# Fitting an antibody to a helical face of a LysR regulator

A helical surface that mixes nonpolar and charged side chains asks two things of a binder. It must cover exposed hydrocarbon closely, and it must offer partners to the polar groups that lose their water in the process. The site here, on a LysR family transcriptional regulator from Microbacterium, is such a surface, with leucine, valine and alanine lying among glutamate, arginine and histidine.

Target sequence, possibly a single domain: MPITLSTLQTFVAVVEHGSVIGASRACGYSPAAVSRQMSSLSLSLGVTLFVPQGRSIRPSEKALLLAARARVLLQEAESFDAYARALPGRLDDEGR

Starting antibody Fv: VH: QVQLQQSGAELVKPGASVKLSCKASGYTSKVYYINWVRQRPEQGLEWIGWILTGDGLTQYNEKFKGKATLTTDTSSSTAYMQLSRLTSEDSAVYFCARGPPLIIALYWGQGTLVTVSA VL: DIVMTQSPATLSVTPGDRVSLSCRASQSVSDYLHWYQQKSHESPRLLIKYADQLLSGIPSRFSGSGSGSDFTLSINSVEPEDVGVYYCQNDRLVPVTFGAGTKLELK

Computed backbone of the complex, before any changes:
């Protein structure tokens, strides 16, 4: 299964906020959708990404390694978008 | 319990290099970010970059590429920053900082003063 | 780079005052905005993460609000120990950037 940038964004948000609810707020997905994305990602990679910690969650060590790379990849994707938008001769609002 | 101990002050001449250290103590995960931040007089805080312990991945502020080199020694729980080709503009206090789990700087070292003087 | 603009540069206060410190980002940082306090000759200290989440051990007189590009740090009753410089930090995009700081001083 291909991993999408959207799933990586959600994953990084969960790691950074330490909670599904915090990531839900940051990404604009429901908590249920965030949980489903994380379960699907964990299954796809064959890696446990999060473990319970009291009323919250914490990332596993493998999740921290993966999040670091995901963050770099996401920042490169934003750089690509910025580069494309700065190219001369961009199409106007009517596609010309 | 988590503490970051930085190396002592440096007085160096223009053109020299210096290697600063940041030793982590306290039991924590083996994988964490160490961020480096510069504070020049009257200039506030500037992020230099981070290094991820565990595998040595780095990300730099483009302003500091070629100036700063971040490394780590996992056996001693020590992160290093080498500053090259120093000029008077590099005179500052340099902090290391660590947070759970990513860039947020919850724990700060005490800072290392670097003075570059002819 | 995201420019973080803090205002005012200096705020002179009397203990007991209610104060607000402003931080404006040049583009949206969502909630990836953090506040630090730095007292004279000390390292910065994290007060608030993600715009409005107060760290454990920080007095409840501190609070944060805002999202996107406009953020506020509030102190509802300033105490003499609150003297120092307050910095906001963006960590949504690289490079991580800080505001120039607001110096809080007693009259």
């Amino acid at each position: 299964m291909p991993i999408t940038l959207s799933t990586l964004q959600t994953f990084v948000a969960v790691v950074e906020h330490g909670s599904v609810i915090g990531a839900s707020r940051a990404c604009g997905y429901s908590p249920a959708a965030v949980s489903r994305q994380m379960s699907s990602l964990s299954l796809s990679l064959g890696v446990t990404l999060f473990v319970p910690q009291g009323r919250s969650i914490r990332p596993s060590e493998k999740a921290l390694l993966l999040a670091a790379r995901a963050r770099v990849l996401l920042q490169e994707a934003e750089s690509f978008d910025a580069y494309a938008r700065a190219l001369p001769g961009r199409l106007d609002d009517e596609g010309r | 319990q988590v503490q970051l101990q930085q190396s002592g002050a440096e007085l160096v001449k223009p053109g020299a290099s210096v290697k600063l250290s940041c030793k982590a103590s306290g039991y924590t995960s083996k994988v964490y970010y160490i961020n480096w931040v510069r504070q020049r007089p009257e200039q506030g805080l500037e992020w230099i970059g981070w290094i991820l312990t565990g595998d040595g991945l780095t990300q730099y502020n483009e302003k500091f590429k070629g100036k700063a080199t971040l490394t780590t020694d996992t056996s001693s729980s020590t992160a290093y920053m080498q500053l090259s080709r120093l000029t008077s503009e590099d005179s500052a206090v340099y902090f290391c900082a660590r947070g759970p789990p990513l860039i947020i700087a919850l724990y700060w070292g005490q800072g290392t003063l670097v003075t570059v003087s002819a | 780079d995201i420019v973080m603009t803090q205002s005012p540069a200096t705020l002179s206060v009397t203990p007991g005052d209610r104060v607000s410190l402003s931080c404006r980002a040049s583009q949206s940082v969502s909630d990836y905005l953090h506040w630090y306090q730095q007292k004279s000759h000390e390292s910065p200290r994290l007060l608030i993460k993600y715009a409005d989440q107060l760290l454990s051990g920080i007095p409840s007189r501190f609070s944060g609000s805002g999202s996107g590009s406009d953020f506020t740090l509030s102190i509802n009753s300033v105490e003499p120990e609150d003297v120092g410089v307050y910095y906001c930090q963006n960590d949504r995009l690289v490079p991580v950037t800080f505001g120039a700081g607001t110096k809080l001083e007693l009259k």

Residues are numbered sequentially along each chain, without an antibody numbering scheme. All structures and binding effects here are computed predictions, not laboratory observations. Each candidate makes one substitution in the working design, meaning the best design so far. At the outset this is the starting Fv, which cannot be placed reliably on the target.

## Heavy-chain Asp55Glu

This substitution lengthens an acidic side chain in CDR-H2 by one methylene group. With the starting complex uncertain, the aspartate has no assignable partner. Predicted binding is reduced. The candidate has no dependable placement either, so contacts cannot explain the loss, and aspartate stays.

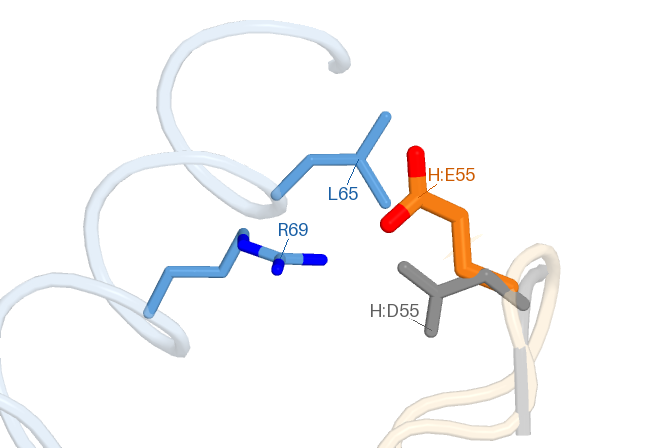
Heavy-chain Asp55Glu, with the old side chain in gray, the new one in orange, and target Leu65 and Arg69 in blue. These views use one predicted model apiece and draw its polar contacts as dashes; the description keeps to bonds found in a majority of the models.

## Heavy-chain Leu52Tyr

Also in CDR-H2, a leucine whose contacts are unknown gives way to a larger, aromatic tyrosine. The change is predicted to be harmful and is dropped. How the Fv sits remains unresolved, leaving no structural reason to offer.

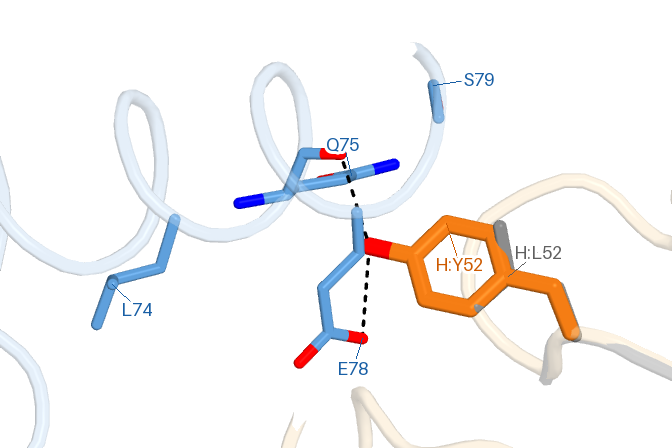
Heavy-chain Leu52Tyr with target Leu74, Gln75, Glu78 and Ser79, the old binder superimposed on the new pose.

## Heavy-chain Lys30Leu

Leucine replaces a CDR-H1 lysine with no established target partner, removing a positive charge. This reduces predicted binding, so lysine is retained. The complex is still too uncertain to say whether charge or shape matters.

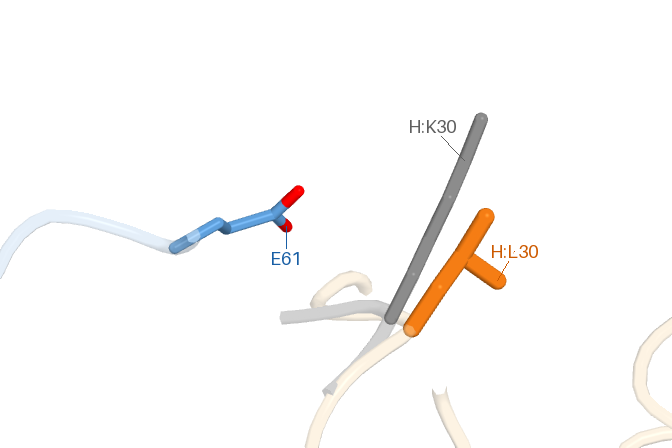
Heavy-chain Lys30Leu, shown with target Glu61.

## Heavy-chain Asp55Tyr

The CDR-H2 aspartate, its partners still undefined, now becomes a bulky, neutral tyrosine. Predicted binding is reduced relative to the starting Fv. No trustworthy arrangement emerges to account for this, and the substitution is discarded.

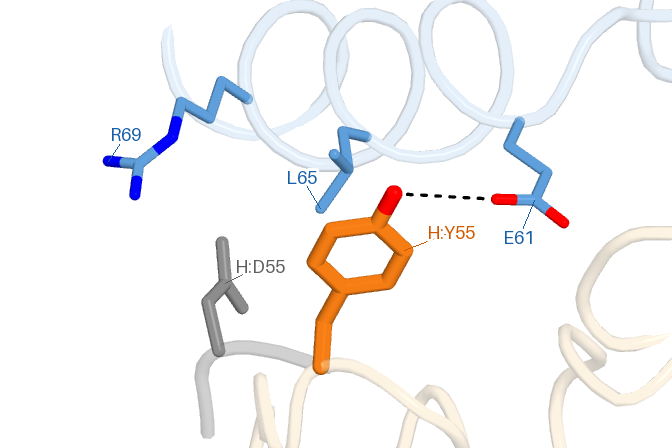
Heavy-chain Asp55Tyr with target Glu61, Leu65 and Arg69.

## Light-chain Asp91Glu

In CDR-L3, another aspartate without assignable contacts is extended to glutamate, preserving its charge. The longer acid is predicted to be harmful. The geometry is too doubtful to show why, and the working design remains the starting Fv.

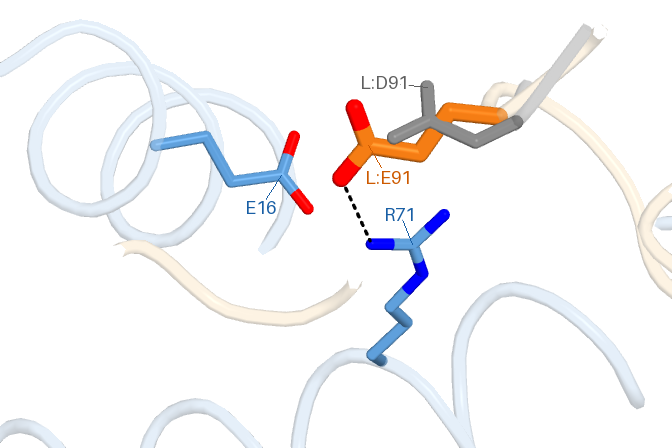
Light-chain Asp91Glu, drawn with target Glu16 and Arg71.

## Heavy-chain Leu57Pro

A CDR-H2 leucine, likewise without known contacts, becomes proline. Predicted binding is reduced, and leucine stays. Proline restricts the backbone and removes an amide hydrogen, which might disturb the loop, but there is no reliable complex against which to check that idea.

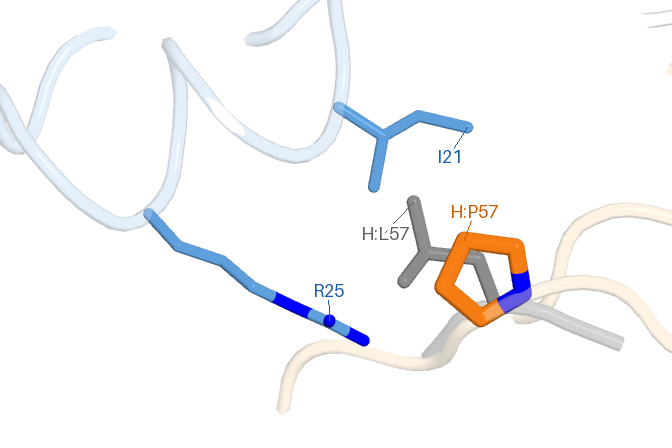
Heavy-chain Leu57Pro with target Ile21 and Arg25, the old binder overlaid on the new pose.

## Heavy-chain Pro100Tyr

In CDR-H3, a proline with no defined target partner becomes tyrosine. Predicted binding is greatly improved, and this candidate becomes the working design.

The Fv now has a credible placement, with the tyrosine resting against target Leu64. A broad aromatic ring is well suited to covering an exposed leucine and plausibly anchors the loop. Removing proline also frees the backbone, and this comparison alone cannot separate the two effects.

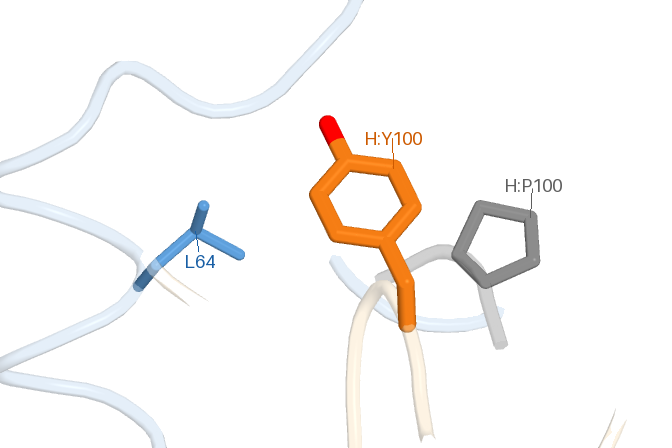
Heavy-chain Pro100Tyr, shown with target Leu64.

## Heavy-chain Asp55Glu alongside Tyr100

In the new working design, heavy-chain Asp55 forms a salt bridge with target Arg69. Glutamate is tried again in this setting. It is predicted to be very harmful and is not kept.

The complex loses its well-defined arrangement. Because the charge is the same, the likely problem is reach: an extra methylene may carry the carboxylate past the position where it pairs well with the arginine. A chemically conservative substitution can still be geometrically disruptive.

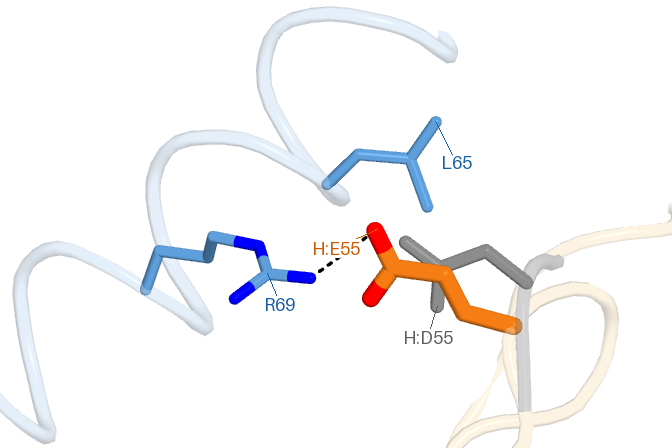
Heavy-chain Asp55Glu with target Leu65 and Arg69.

## Light-chain Arg92Leu

Light-chain Arg92, in CDR-L3, makes a salt bridge with target Glu78, and this candidate replaces it with a shorter, uncharged leucine. Predicted binding is sharply reduced, so arginine remains. The Fv can no longer be positioned with confidence, suggesting that the charge pair helps hold the light chain against the target helix.

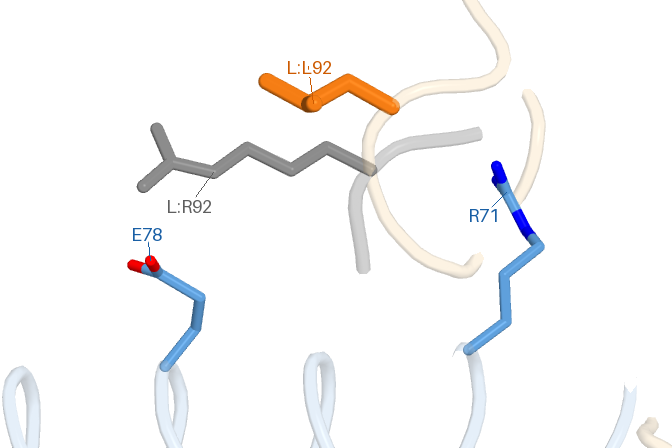
Light-chain Arg92Leu with target Arg71 and Glu78.

## Heavy-chain Leu102Ser

Heavy-chain Leu102, in CDR-H3, lies against target Val15, Glu16 and Arg71. It is exchanged for a small, polar serine. The substitution is predicted to be helpful and joins heavy-chain Tyr100 in the working design.

Of those partners, serine keeps only target Glu16, and light-chain Tyr50 also loses its packing against that glutamate. The lost contacts do not themselves explain the gain. One possibility is that leucine crowds the charged side chains or shields them from water, whereas serine leaves them room. More contact need not mean a better fit.

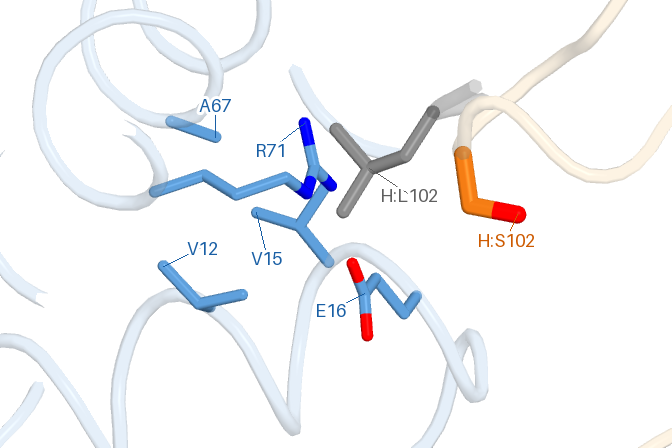
Heavy-chain Leu102Ser with target Val12, Val15, Glu16, Ala67 and Arg71.

## Heavy-chain Tyr100Ser

The CDR-H3 tyrosine covering target Leu64 becomes serine, which has a hydroxyl group but no ring. A large reduction in predicted binding follows, and tyrosine is retained.

Serine makes no consistent contact with the target, and the Fv shifts position. Both proline and serine thus fare much worse than tyrosine here. Since serine also frees the backbone, the advantage of tyrosine probably lies in its large side chain reaching the leucine.

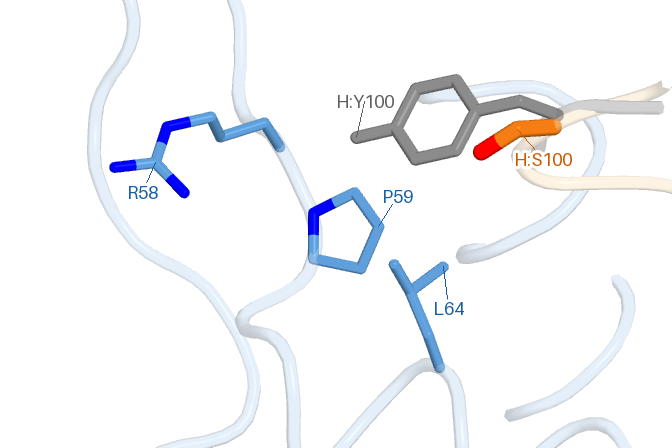
Heavy-chain Tyr100Ser with target Arg58, Pro59 and Leu64.

## Heavy-chain Tyr33Phe

Heavy-chain Tyr33, in CDR-H1, sits against target Ala68. Phenylalanine keeps its ring and removes only the hydroxyl. This is predicted to be severely harmful, and the working design keeps tyrosine.

The placement of the Fv becomes uncertain. The alanine contact does not explain this, because phenylalanine should pack similarly. The hydroxyl may support a polar interaction or the shape of neighboring loops, but neither role is established.

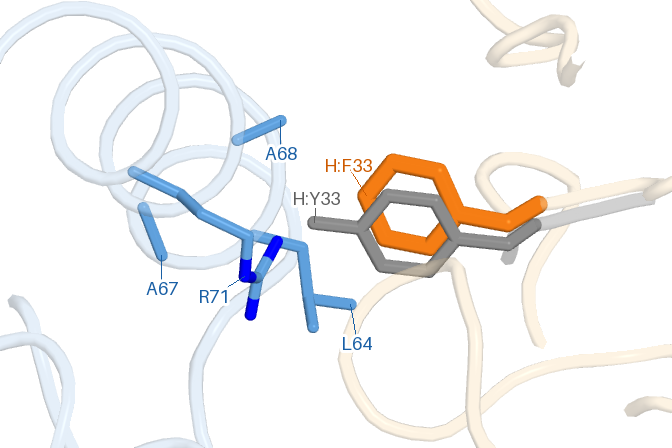
Heavy-chain Tyr33Phe with target Leu64, Ala67, Ala68 and Arg71, the variant superimposed on the earlier design's pose.

## Heavy-chain Asp55Arg

Heavy-chain Asp55 now touches target Leu65 as well as pairing with target Arg69. Arginine reverses its charge and adds length. Predicted binding is greatly reduced, and the candidate is set aside.

No reliable binding geometry remains. Two arginines facing each other would probably repel, though bulk may also contribute. Glutamate, tyrosine and arginine all fall short at this position, consistent with a need for a side chain that is both short and acidic.

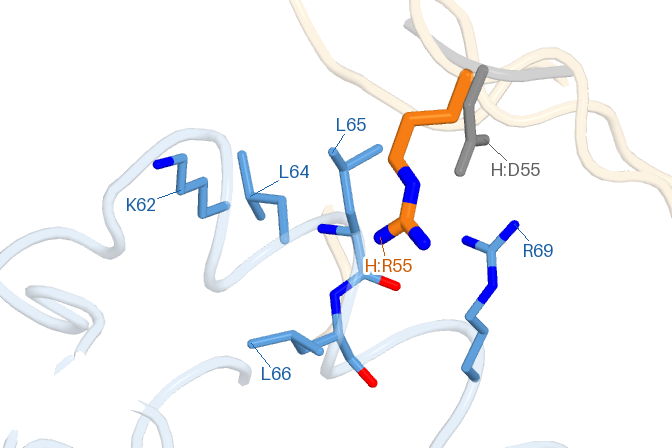
Heavy-chain Asp55Arg with target Lys62, Leu64, Leu65, Leu66 and Arg69, the variant overlaid on the earlier design's pose.

## Light-chain Arg92Leu alongside heavy-chain Ser102

Leucine again replaces the CDR-L3 arginine that pairs with target Glu78, now in a design carrying heavy-chain Ser102. Predicted binding is reduced, though less severely than before, and arginine stays.

This time the complex remains defined, with leucine only grazing target Arg71 and Gln75. Such glancing contact seems a poor exchange for a salt bridge. The size of a substitution's effect can depend on the rest of the binder, even on the other chain.

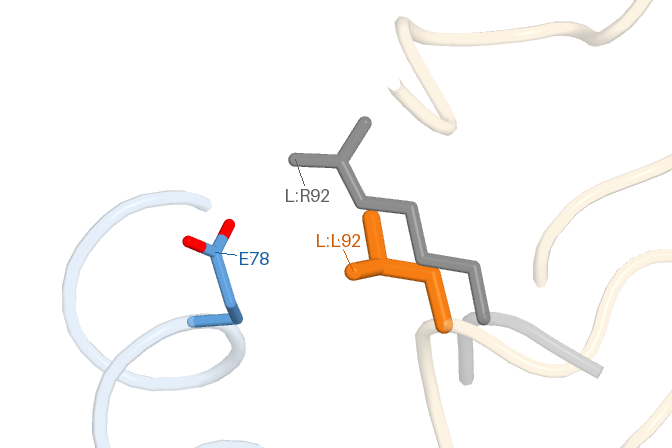
Light-chain Arg92Leu, shown with target Glu78.

## Light-chain Val96Tyr

Light-chain Val96, in CDR-L3, has no persistent contact with the target. It is replaced by the longer tyrosine. Predicted binding is improved, and the substitution is carried forward.

The tyrosine forms a hydrogen bond with target Arg71. Elsewhere, light-chain Asp31 gains a hydrogen bond to target His17, and the backbone of light-chain Val94 gains one to target Gln75, which loses its bond with heavy-chain Gln59. Light-chain Asp91 also comes close to target Glu16, a potentially unfavorable meeting of negative charges. The likely benefit is that tyrosine reaches a polar partner that valine cannot, with the surrounding adjustments perhaps contributing.

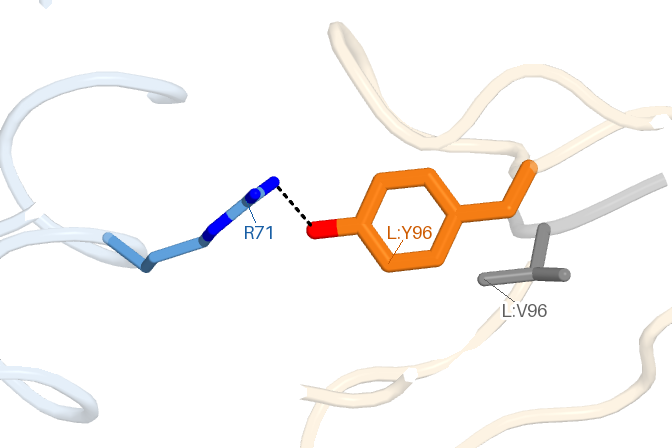
Light-chain Val96Tyr, drawn with target Arg71.

## Light-chain Asp31Tyr

The CDR-L1 aspartate that hydrogen-bonds to target His17 becomes tyrosine. The change is predicted to be harmful, so aspartate is kept.

The ring lies against target Ala26 instead, and light-chain Tyr32 loses its contact with target His17. Light-chain Tyr50 trades a hydrogen bond to the backbone of target Glu16 for one to its side chain. Heavy-chain Ile103 now touches target Arg71, and light-chain Asp91 is no longer close to target Glu16. These adjustments apparently fail to compensate for the interactions lost around the histidine.

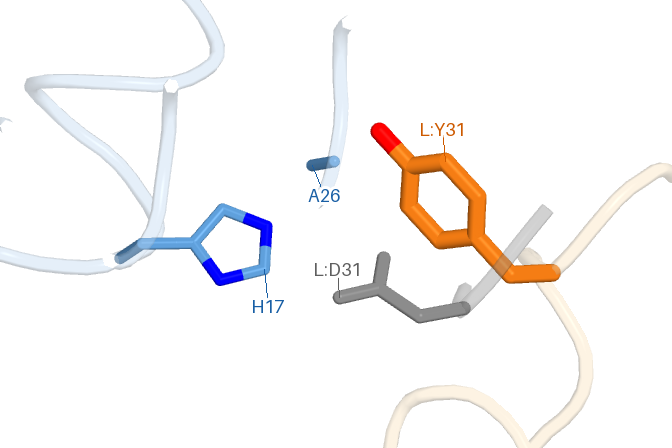
Light-chain Asp31Tyr with target His17 and Ala26.

## The resulting design

The best design overall carries heavy-chain Pro100Tyr, heavy-chain Leu102Ser and light-chain Val96Tyr. Its predicted binding is greatly improved over the starting Fv, and its interface is modelled with confidence.

Final sequences: VH: QVQLQQSGAELVKPGASVKLSCKASGYTSKVYYINWVRQRPEQGLEWIGWILTGDGLTQYNEKFKGKATLTTDTSSSTAYMQLSRLTSEDSAVYFCARGYPSIIALYWGQGTLVTVSA VL: DIVMTQSPATLSVTPGDRVSLSCRASQSVSDYLHWYQQKSHESPRLLIKYADQLLSGIPSRFSGSGSGSDFTLSINSVEPEDVGVYYCQNDRLVPYTFGAGTKLELK

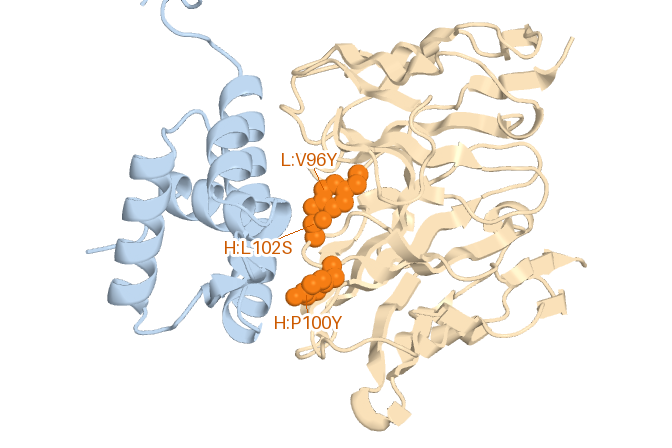
The whole final complex, with the target in pale blue, the binder in pale orange, and side chains that differ from the start as orange spheres.

## What this target wants from a binder

The predictions favor aromatic and aliphatic cover for the target's nonpolar patch. The clearest case is heavy-chain Tyr100 on target Leu64, while heavy-chain Tyr33, hydroxyl included, is preferred at target Ala68. Heavy-chain Val31, Trp50, Leu52 and Leu57 extend this cover, collectively reaching target Leu65, Ala68 and Val72, although their individual contributions are less well established.

Around that patch, the predictions favor polar partners of suitable length. These are a short acid at heavy-chain position 55 for target Arg69, arginine at light-chain position 92 for target Glu78, tyrosine at light-chain position 96 for target Arg71, and aspartate at light-chain position 31 for target His17. The case for light-chain Arg92 rests on earlier designs, since in the final complex it is light-chain Leu93 that contacts target Glu78. Light-chain Asp91 adds a salt bridge to target Arg71, and beside target Glu16, a small serine is preferred to leucine at heavy-chain position 102.

The predictions argue against shrinking heavy-chain Tyr100, removing the hydroxyl of heavy-chain Tyr33, lengthening heavy-chain Asp55 or reversing its charge, and trading a well-placed salt bridge or hydrogen bond for hydrophobic bulk.